Designing a nanobody against a YlxP-like protein

The surface this nanobody covers on the YlxP-like protein is made of two helical stretches and the loops beside them, with hydrophobic side chains lying among charged ones. Nothing here is measured in the lab: all structures and binding effects are computational predictions.

The target sequence: MFIGIARFTLFLNDQPHSLKEKRSIVTKVREALKNRMQVSAAEVGLQDAWQRAAIGVACVSSDKKVAEKMLDEARRLVESFPQVEITEEERDVDAW

The starting nanobody, a 112-residue VHH: EVQLVESGGGLVQAGGSLRLSCVASGITIGSLSLAWYRQPPGNERDWVATIFRDFTSDADSVKGRFTVSRDNAKNTLYLQMNSLEPEDTATYYCWDNTNKIWGQGTLVTVSS

Structure prediction before any mutation:
Amino acid sequence: MFIGIARFTLFLNDQPHSLKEKRSIVTKVREALKNRMQVSAAEVGLQDAWQRAAIGVACVSSDKKVAEKMLDEARRLVESFPQVEITEEERDVDAW
Amino acid sequence: EVQLVESGGGLVQAGGSLRLSCVASGITIGSLSLAWYRQPPGNERDWVATIFRDFTSDADSVKGRFTVSRDNAKNTLYLQMNSLEPEDTATYYCWDNTNKIWGQGTLVTVSS
């Protein structure tokens, strides 16, 4: 079986939105990943940073390409939020 | 040239409903991340709702009252606004997050 993991480092930009809602947007991103994707999702770092967050995701599949696709779909969902930009992605898909 | 044009704003009494439209030209909206923003008089522009494919997300202040949708055949983004409150008074903008393009805005005024 294959385990896919990714960490998305986010910048919470102040355009085109108000800064006052940026902490709630990280919660919305995490819940969207949990509810719309077949991944485990958690905030995994930078909780104290004003305009940054790190969200980790994990998935399992019998097929390496399926695991990679699940991580690709997770990335696209994160990118759909206008309040965030992905500044770094660390990804690994390994046989287990 | 890519343009986004909002319409449907106007004066409505509290508790009423409006549907805003944002018609895109020069681009096909079906694969885009699209959003509605609003700017109350004298305030910053605030996020209202986002649609991407079949996923939607909305601000807590409008949850349960506003619904974002789109019609790909008409190349149009919609915002259905129900149970309007005076605090919803603002200029509403559509935003193409994929291409970073603003519409020109449509004014909604909610009277008590």

Residues are numbered sequentially along each chain, not by an antibody scheme. In the starting model, the binder's CDR2 loop lies across target A32, R36, R76, L77, S80 and F81. CDR1 reaches target S80 and CDR3 meets P82, while the framework contacts K28 and Q83. Each candidate makes substitutions in the running best, which at first is the starting nanobody.

Candidate 1. Q: Is predicted binding to the target worse or better with D54R/F55I? A: Much worse. In CDR2, D54 forms a salt bridge with target R36, and F55 rests against target A32, R36, L77 and F81. Arginine puts a positive charge where R36 had a negative partner, and isoleucine removes the flat ring. Either could explain why the variant has no reliable placement on the target.

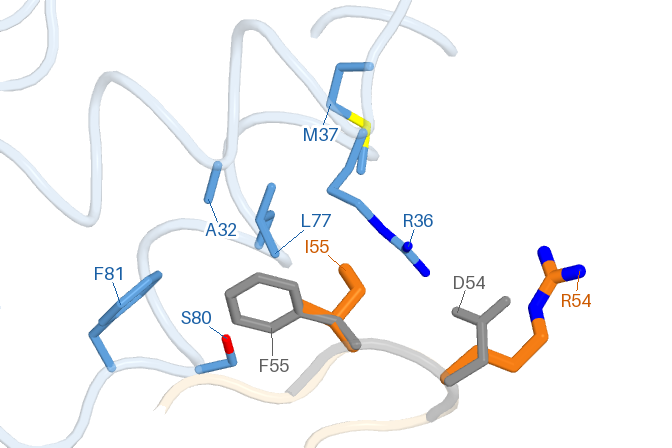
D54R/F55I laid onto the earlier pose near target A32, R36 and F81, with old side chains gray, new ones orange and target residues blue. Only one of the repeated predictions is pictured each time, with dashes for its possible hydrogen bonds; the text follows the consensus of the predictions, so the two can differ.

Candidate 2. Q: True or false: relative to the running best, F52I/D58G is predicted to favor binding. A: False; it is expected to disfavor binding strongly. CDR2's F52 lies against target R76 and S80, and the backbone of D58 hydrogen-bonds to target K28. Isoleucine offers less surface, while glycine keeps the backbone groups but may loosen the loop. The model settles on no clear pose.

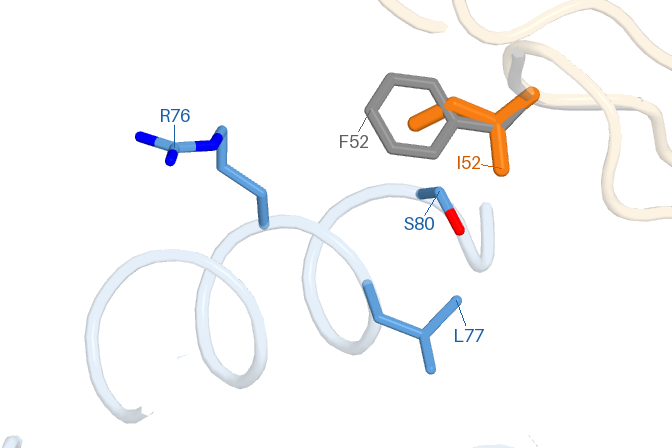
F52I overlaid on the earlier pose, beside target R76, L77 and S80.

Candidate 3. Q: Can I order F52Y/S57R without worrying about losing binding? A: No, predicted binding drops sharply. Tyrosine keeps the ring at 52 and adds a hydroxyl. Arginine replaces a small CDR2 serine touching target F81 with a long, positive chain near target K28. That looks the harsher change, but without a trustworthy pose the blame cannot be divided.

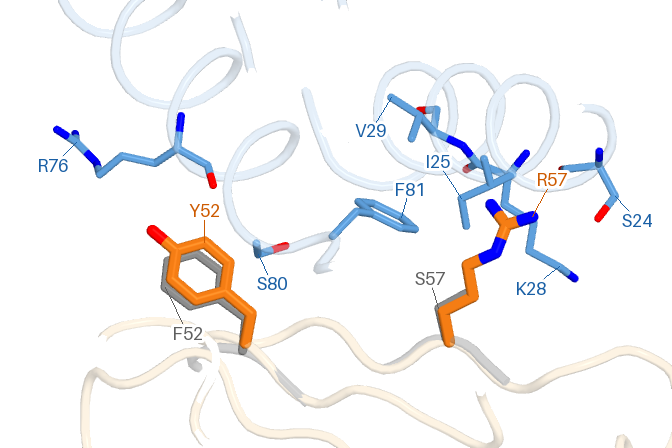
F52Y/S57R on the earlier pose, with target K28, R76, S80 and F81.

Candidate 4. Q: Following F52W/S57V, how does the binder compare with the running best? A: It is predicted to bind better. W52 keeps the contacts with target R76 and S80 and also reaches M37 and L77. V57 still touches target F81 and adds K28, whose side chain is hydrocarbon for most of its length. Both plausibly bury more nonpolar surface, though neither is tested alone. In this model, binder F55 no longer contacts L77, and binder N97 hydrogen-bonds to the backbone of target E79. This becomes the running best.

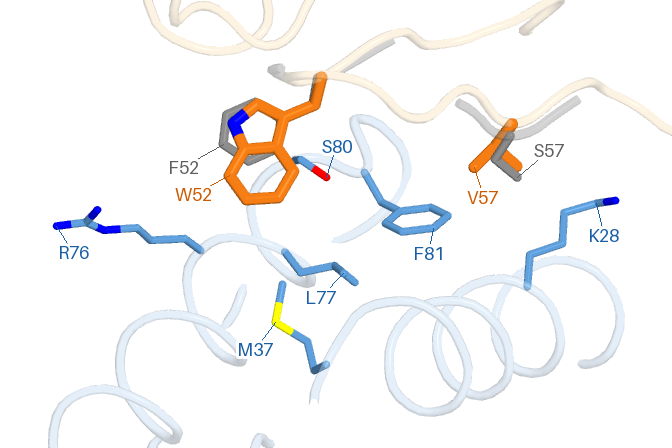
F52W/S57V among target K28, M37, R76, L77, S80 and F81.

Candidate 5. Q: Does T50I/N97G make computed binding worse or better? A: Far worse. CDR2's T50 and CDR3's N97 both touch target P82. Glycine has no side chain to pack there or to bond with the E79 backbone, and isoleucine is bulkier than threonine and lacks its hydroxyl. No convincing complex emerges, perhaps because the fit around the proline is spoiled.

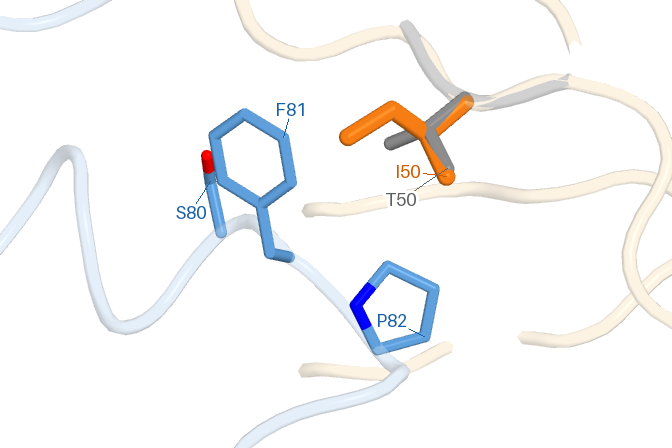
T50I superimposed on the earlier pose, near target S80, F81 and P82.

Candidate 6. Q: True or false: W52M/F55S would favor binding in the model. A: False; predicted binding falls a long way. Two rings go at once: W52, which spans target M37, R76, L77 and S80, and F55, which covers A32, R36 and F81. Flexible methionine and tiny serine probably cannot replace those broad faces, and the binder's position becomes uncertain.

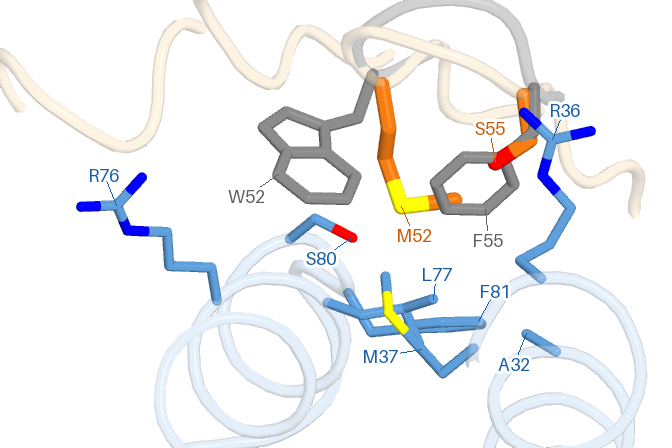
W52M/F55S on the earlier pose, with target A32, R36, M37 and L77.

Candidate 7. Q: Can I order D54L/V57F and expect to keep binding? A: No, a large loss is predicted. Leucine cannot form D54's salt bridge with target R36, and phenylalanine may be too large for the place valine occupies against target K28 and F81. Both add hydrophobic surface, yet the variant has no dependable pose.

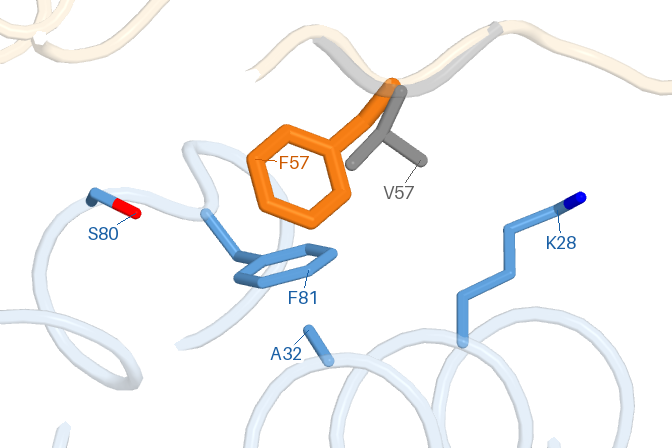
V57F overlaid on the earlier pose, near target K28, A32 and F81.

Candidate 8. Q: After R53Q/F55L, how does the binder compare with the running best? A: It is predicted to bind much worse. CDR2's R53 makes a salt bridge with target E73 but also sits near the like-charged R76. Neutral glutamine removes the attraction along with the repulsion, while leucine takes away the ring at 55. With the docking unresolved, neither cost can be singled out.

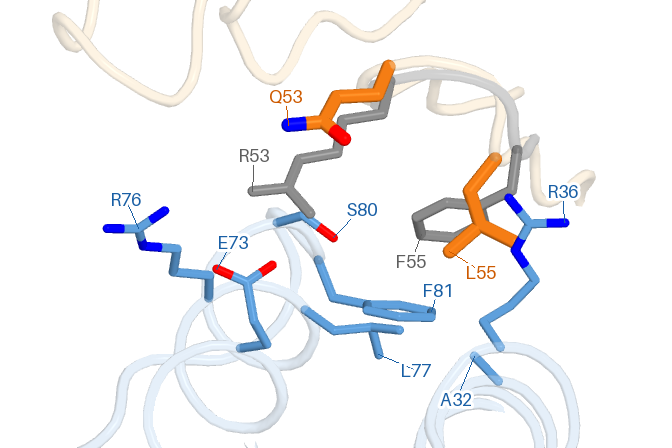
R53Q/F55L on the earlier pose, with target R36, E73, R76 and F81.

Candidate 9. Q: Is modelled binding worse or better with A35I/N97M? A: Worse, by a wide margin. CDR1's A35 only grazes target P82, but that need not mean there is room for isoleucine. Methionine lacks the amide that N97 can offer to the target's E79 backbone. Crowding or the missing bond could explain the lack of a clear binding mode.

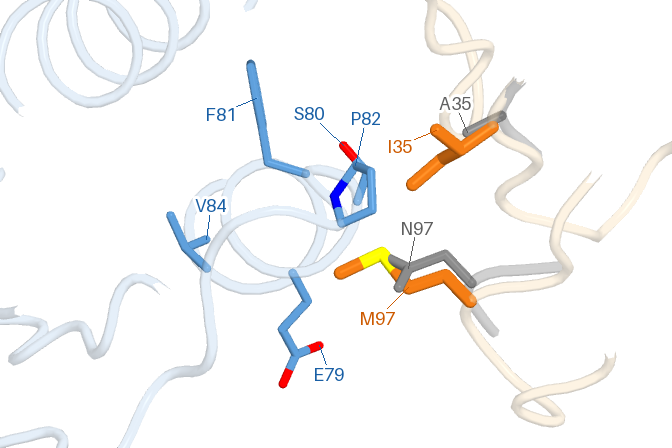
A35I/N97M laid onto the earlier pose, beside target E79, P82 and V84.

Candidate 10. Q: True or false: F55G/D58Y is expected to favor binding over the running best. A: False; it is predicted to disfavor binding heavily. Glycine removes the side chain covering target A32, R36 and F81. D58 bonds to target K28 through its backbone, so that contact says little about the effect of tyrosine. The model cannot place this variant reliably.

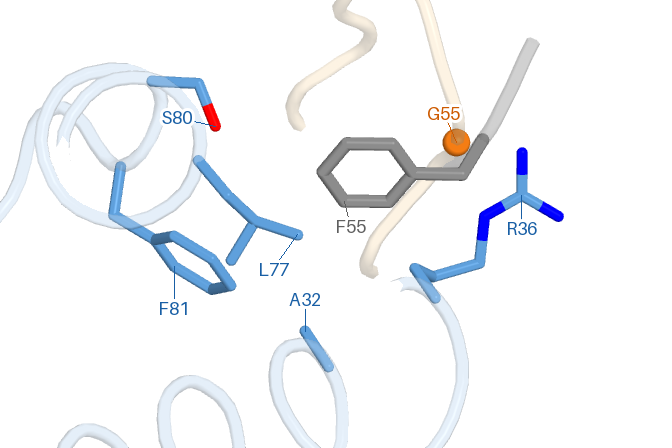
F55G on the earlier pose, facing target A32, R36 and F81.

Candidate 11. Q: Is S33Y/R53G safe to order without losing binding? A: No, computed binding drops steeply. CDR1's S33 nestles against target S80 and hydrogen-bonds to its backbone, a short reach that tyrosine is unlikely to reproduce. Glycine at 53 gives up the salt bridge with target E73. No credible pose remains.

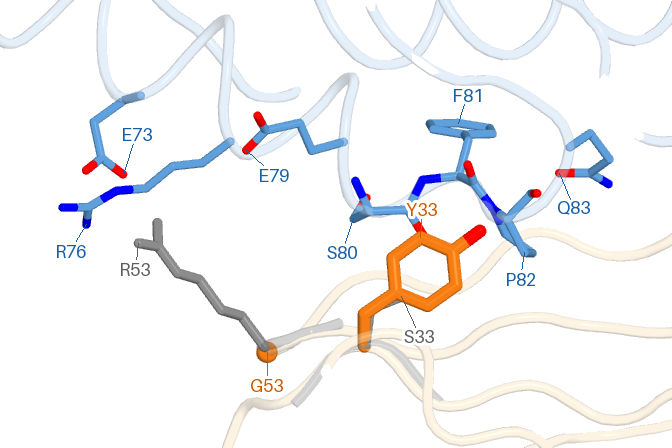
S33Y/R53G overlaid on the earlier pose, near target E73, R76 and S80.

Candidate 12. Q: Following S33K/T50R, how does the binder measure up to the running best? A: Its predicted binding is far weaker. Two small hydroxyl-bearing residues, set against target S80 and P82, become long and positively charged. Such chains need space and are costly to bury, which may be why the modelled arrangement is too uncertain to read.

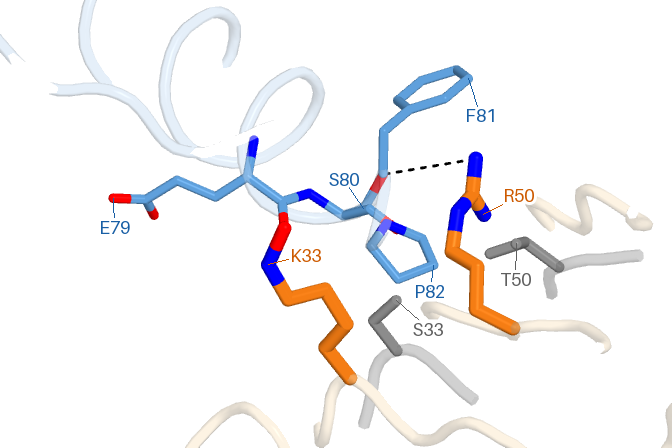
S33K/T50R beside target E79, S80, F81 and P82.

Candidate 13. Q: Is binding predicted to be worse or better with S33T/F55W? A: Much worse. Both substitutions keep their chemical class: threonine retains a hydroxyl for the target's S80 backbone, and tryptophan is still aromatic beside target A32 and R36. Both also add bulk, so one site or both may be tight. There are no reliable new contacts to check that against.

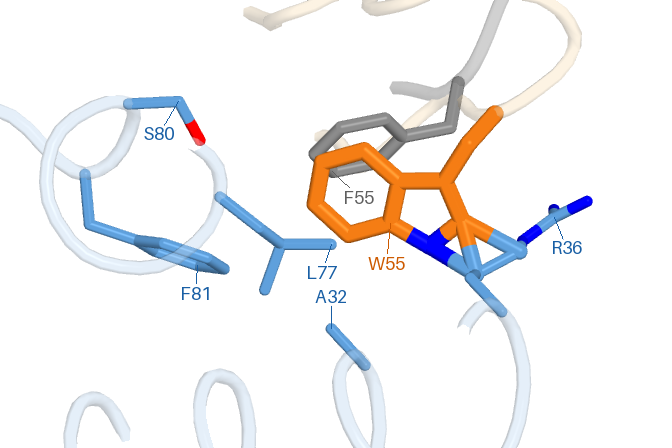
F55W with target A32, R36, L77, S80 and F81.

Candidate 14. Q: True or false: relative to the running best, W95M/N97F would favor predicted binding. A: False; a large decline is expected. CDR3's W95 only brushes target P82, so its contacts explain little, though it may support the nanobody's own structure. Phenylalanine at 97 could stack on a proline, but its ring cannot replace the hydrogen bond to target E79. The pose is left undetermined.

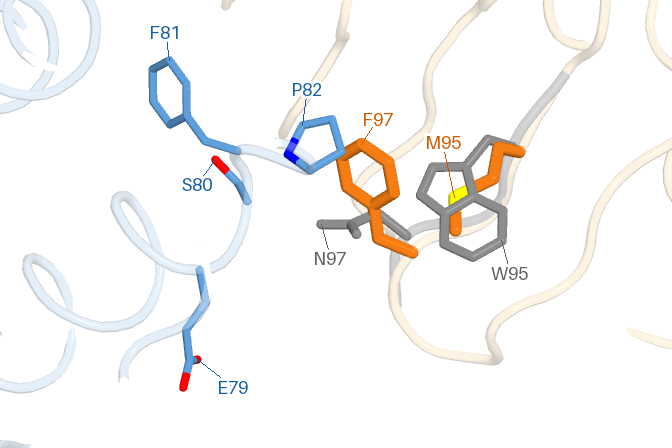
W95M/N97F on the earlier pose, near target E79, F81 and P82.

Candidate 15. Q: Can I order D54N/F55K without worrying about binding? A: No, the prediction is a severe drop. Asparagine keeps aspartate's shape but not its charge, and lysine swaps a ring for a positive chain. Target R36 thus loses its salt bridge and gains a like-charged neighbor, a plausible reason that no firm pose appears.

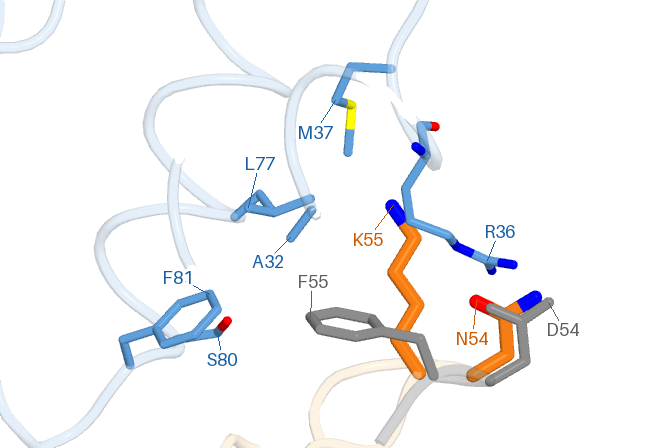
D54N/F55K superimposed on the earlier pose, near target A32, R36 and M37.

Candidate 16. Q: With T50I/N97F, how does the binder compare with the running best? A: It is expected to bind far worse. Both residues touching target P82 become larger and nonpolar, and the placement is again unreliable. Each substitution has already appeared with another partner and the same result, which suggests, without isolating either, that this corner suits small polar residues.

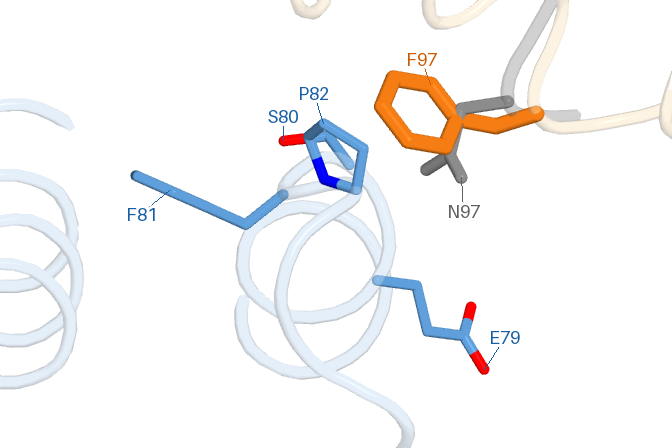
N97F on the earlier pose, beside target E79, S80 and P82.

Candidate 17. Q: Does predicted binding get worse or better with R53K/F55L? A: Much worse. Lysine preserves the charge facing target E73, albeit with a shorter reach, yet no well-defined complex results. Candidate 8 also carries F55L, so losing the ring against target A32 and R36 is a common suspect. Position 53 may instead need arginine specifically.

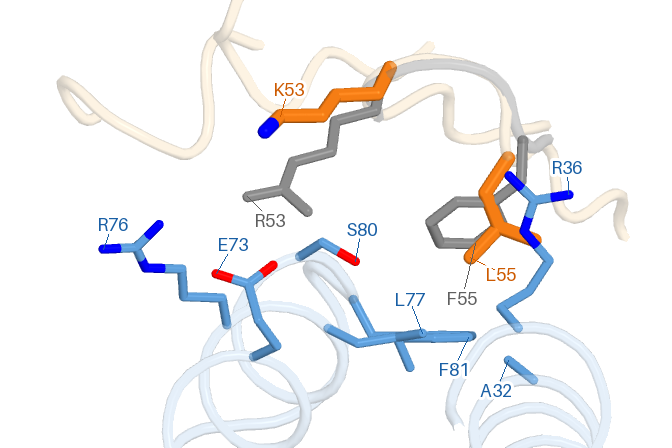
R53K/F55L overlaid on the earlier pose, with target A32, R36 and E73.

Candidate 18. Q: True or false: S33D/F55W is predicted to favor binding. A: False; it should disfavor binding strongly. Aspartate cannot normally donate a hydrogen bond to the target's S80 backbone as serine can, and tryptophan may crowd target A32 and R36. The pose is unreliable, and because candidate 13 also changes both positions, their effects stay entangled.

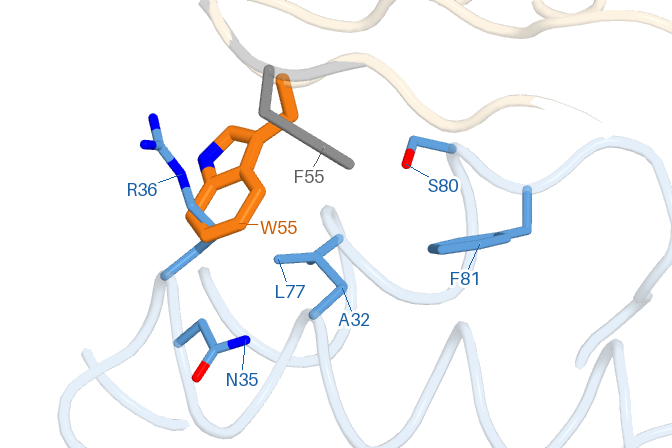
F55W laid onto the earlier pose, near target A32, N35 and R36.

Candidate 19. Q: Can I order F55Y/T98D without worrying about losing binding? A: Yes, binding is predicted to improve. Y55 keeps a six-membered ring against target A32 and R36, though it no longer packs against F81. In CDR3, neither T98 nor D98 makes a steady contact with the target. The contacts do not explain the gain, and neither substitution can take sole credit. This becomes the running best.

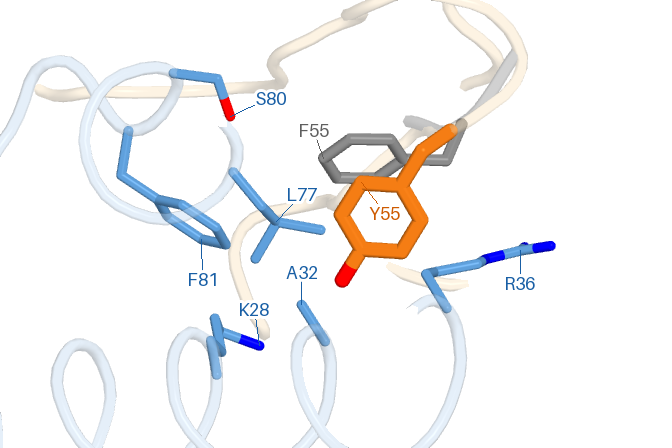
F55Y with target K28, A32, R36, L77, S80 and F81.

The best design overall is candidate 19, which carries F52W/F55Y/S57V/T98D. It is predicted to bind far better than the starting nanobody, with moderate confidence in the modelled interface.

Its sequence: EVQLVESGGGLVQAGGSLRLSCVASGITIGSLSLAWYRQPPGNERDWVATIWRDYTVDADSVKGRFTVSRDNAKNTLYLQMNSLEPEDTATYYCWDNDNKIWGQGTLVTVSS

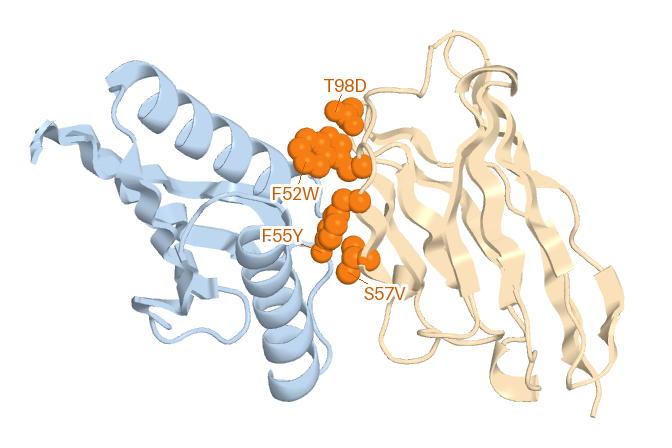
The final complex, with the target pale blue, the binder pale orange and the side chains that differ from the start as orange spheres.

What does this target want from a binder? Since substitutions always come in pairs, the preferences at single positions are inferences. The predictions favor a broad aromatic at binder position 52, with tryptophan spanning target M37, R76, L77 and S80. They favor tyrosine or phenylalanine at 55 against A32 and R36, and a compact hydrophobic residue such as valine at 57 against K28 and F81.

Around that center, the predictions favor keeping R53 opposite target E73, D54 as in the start, where it pairs with target R36, and D58 with its backbone bond to target K28. Small polar S33, T50 and N97 suit the target's E79 to P82 stretch. The framework also contributes in the final model, though these positions are never varied: W47 packs against target K28 and Q83, D60 bonds to S24 and K28, and Y37 meets D14 and P82.

The changes to avoid, on these predictions, are removing the rings at 52 and 55, enlarging 55 to tryptophan, putting positive charge beside target R36 or K28, and adding bulk around target S80 and P82.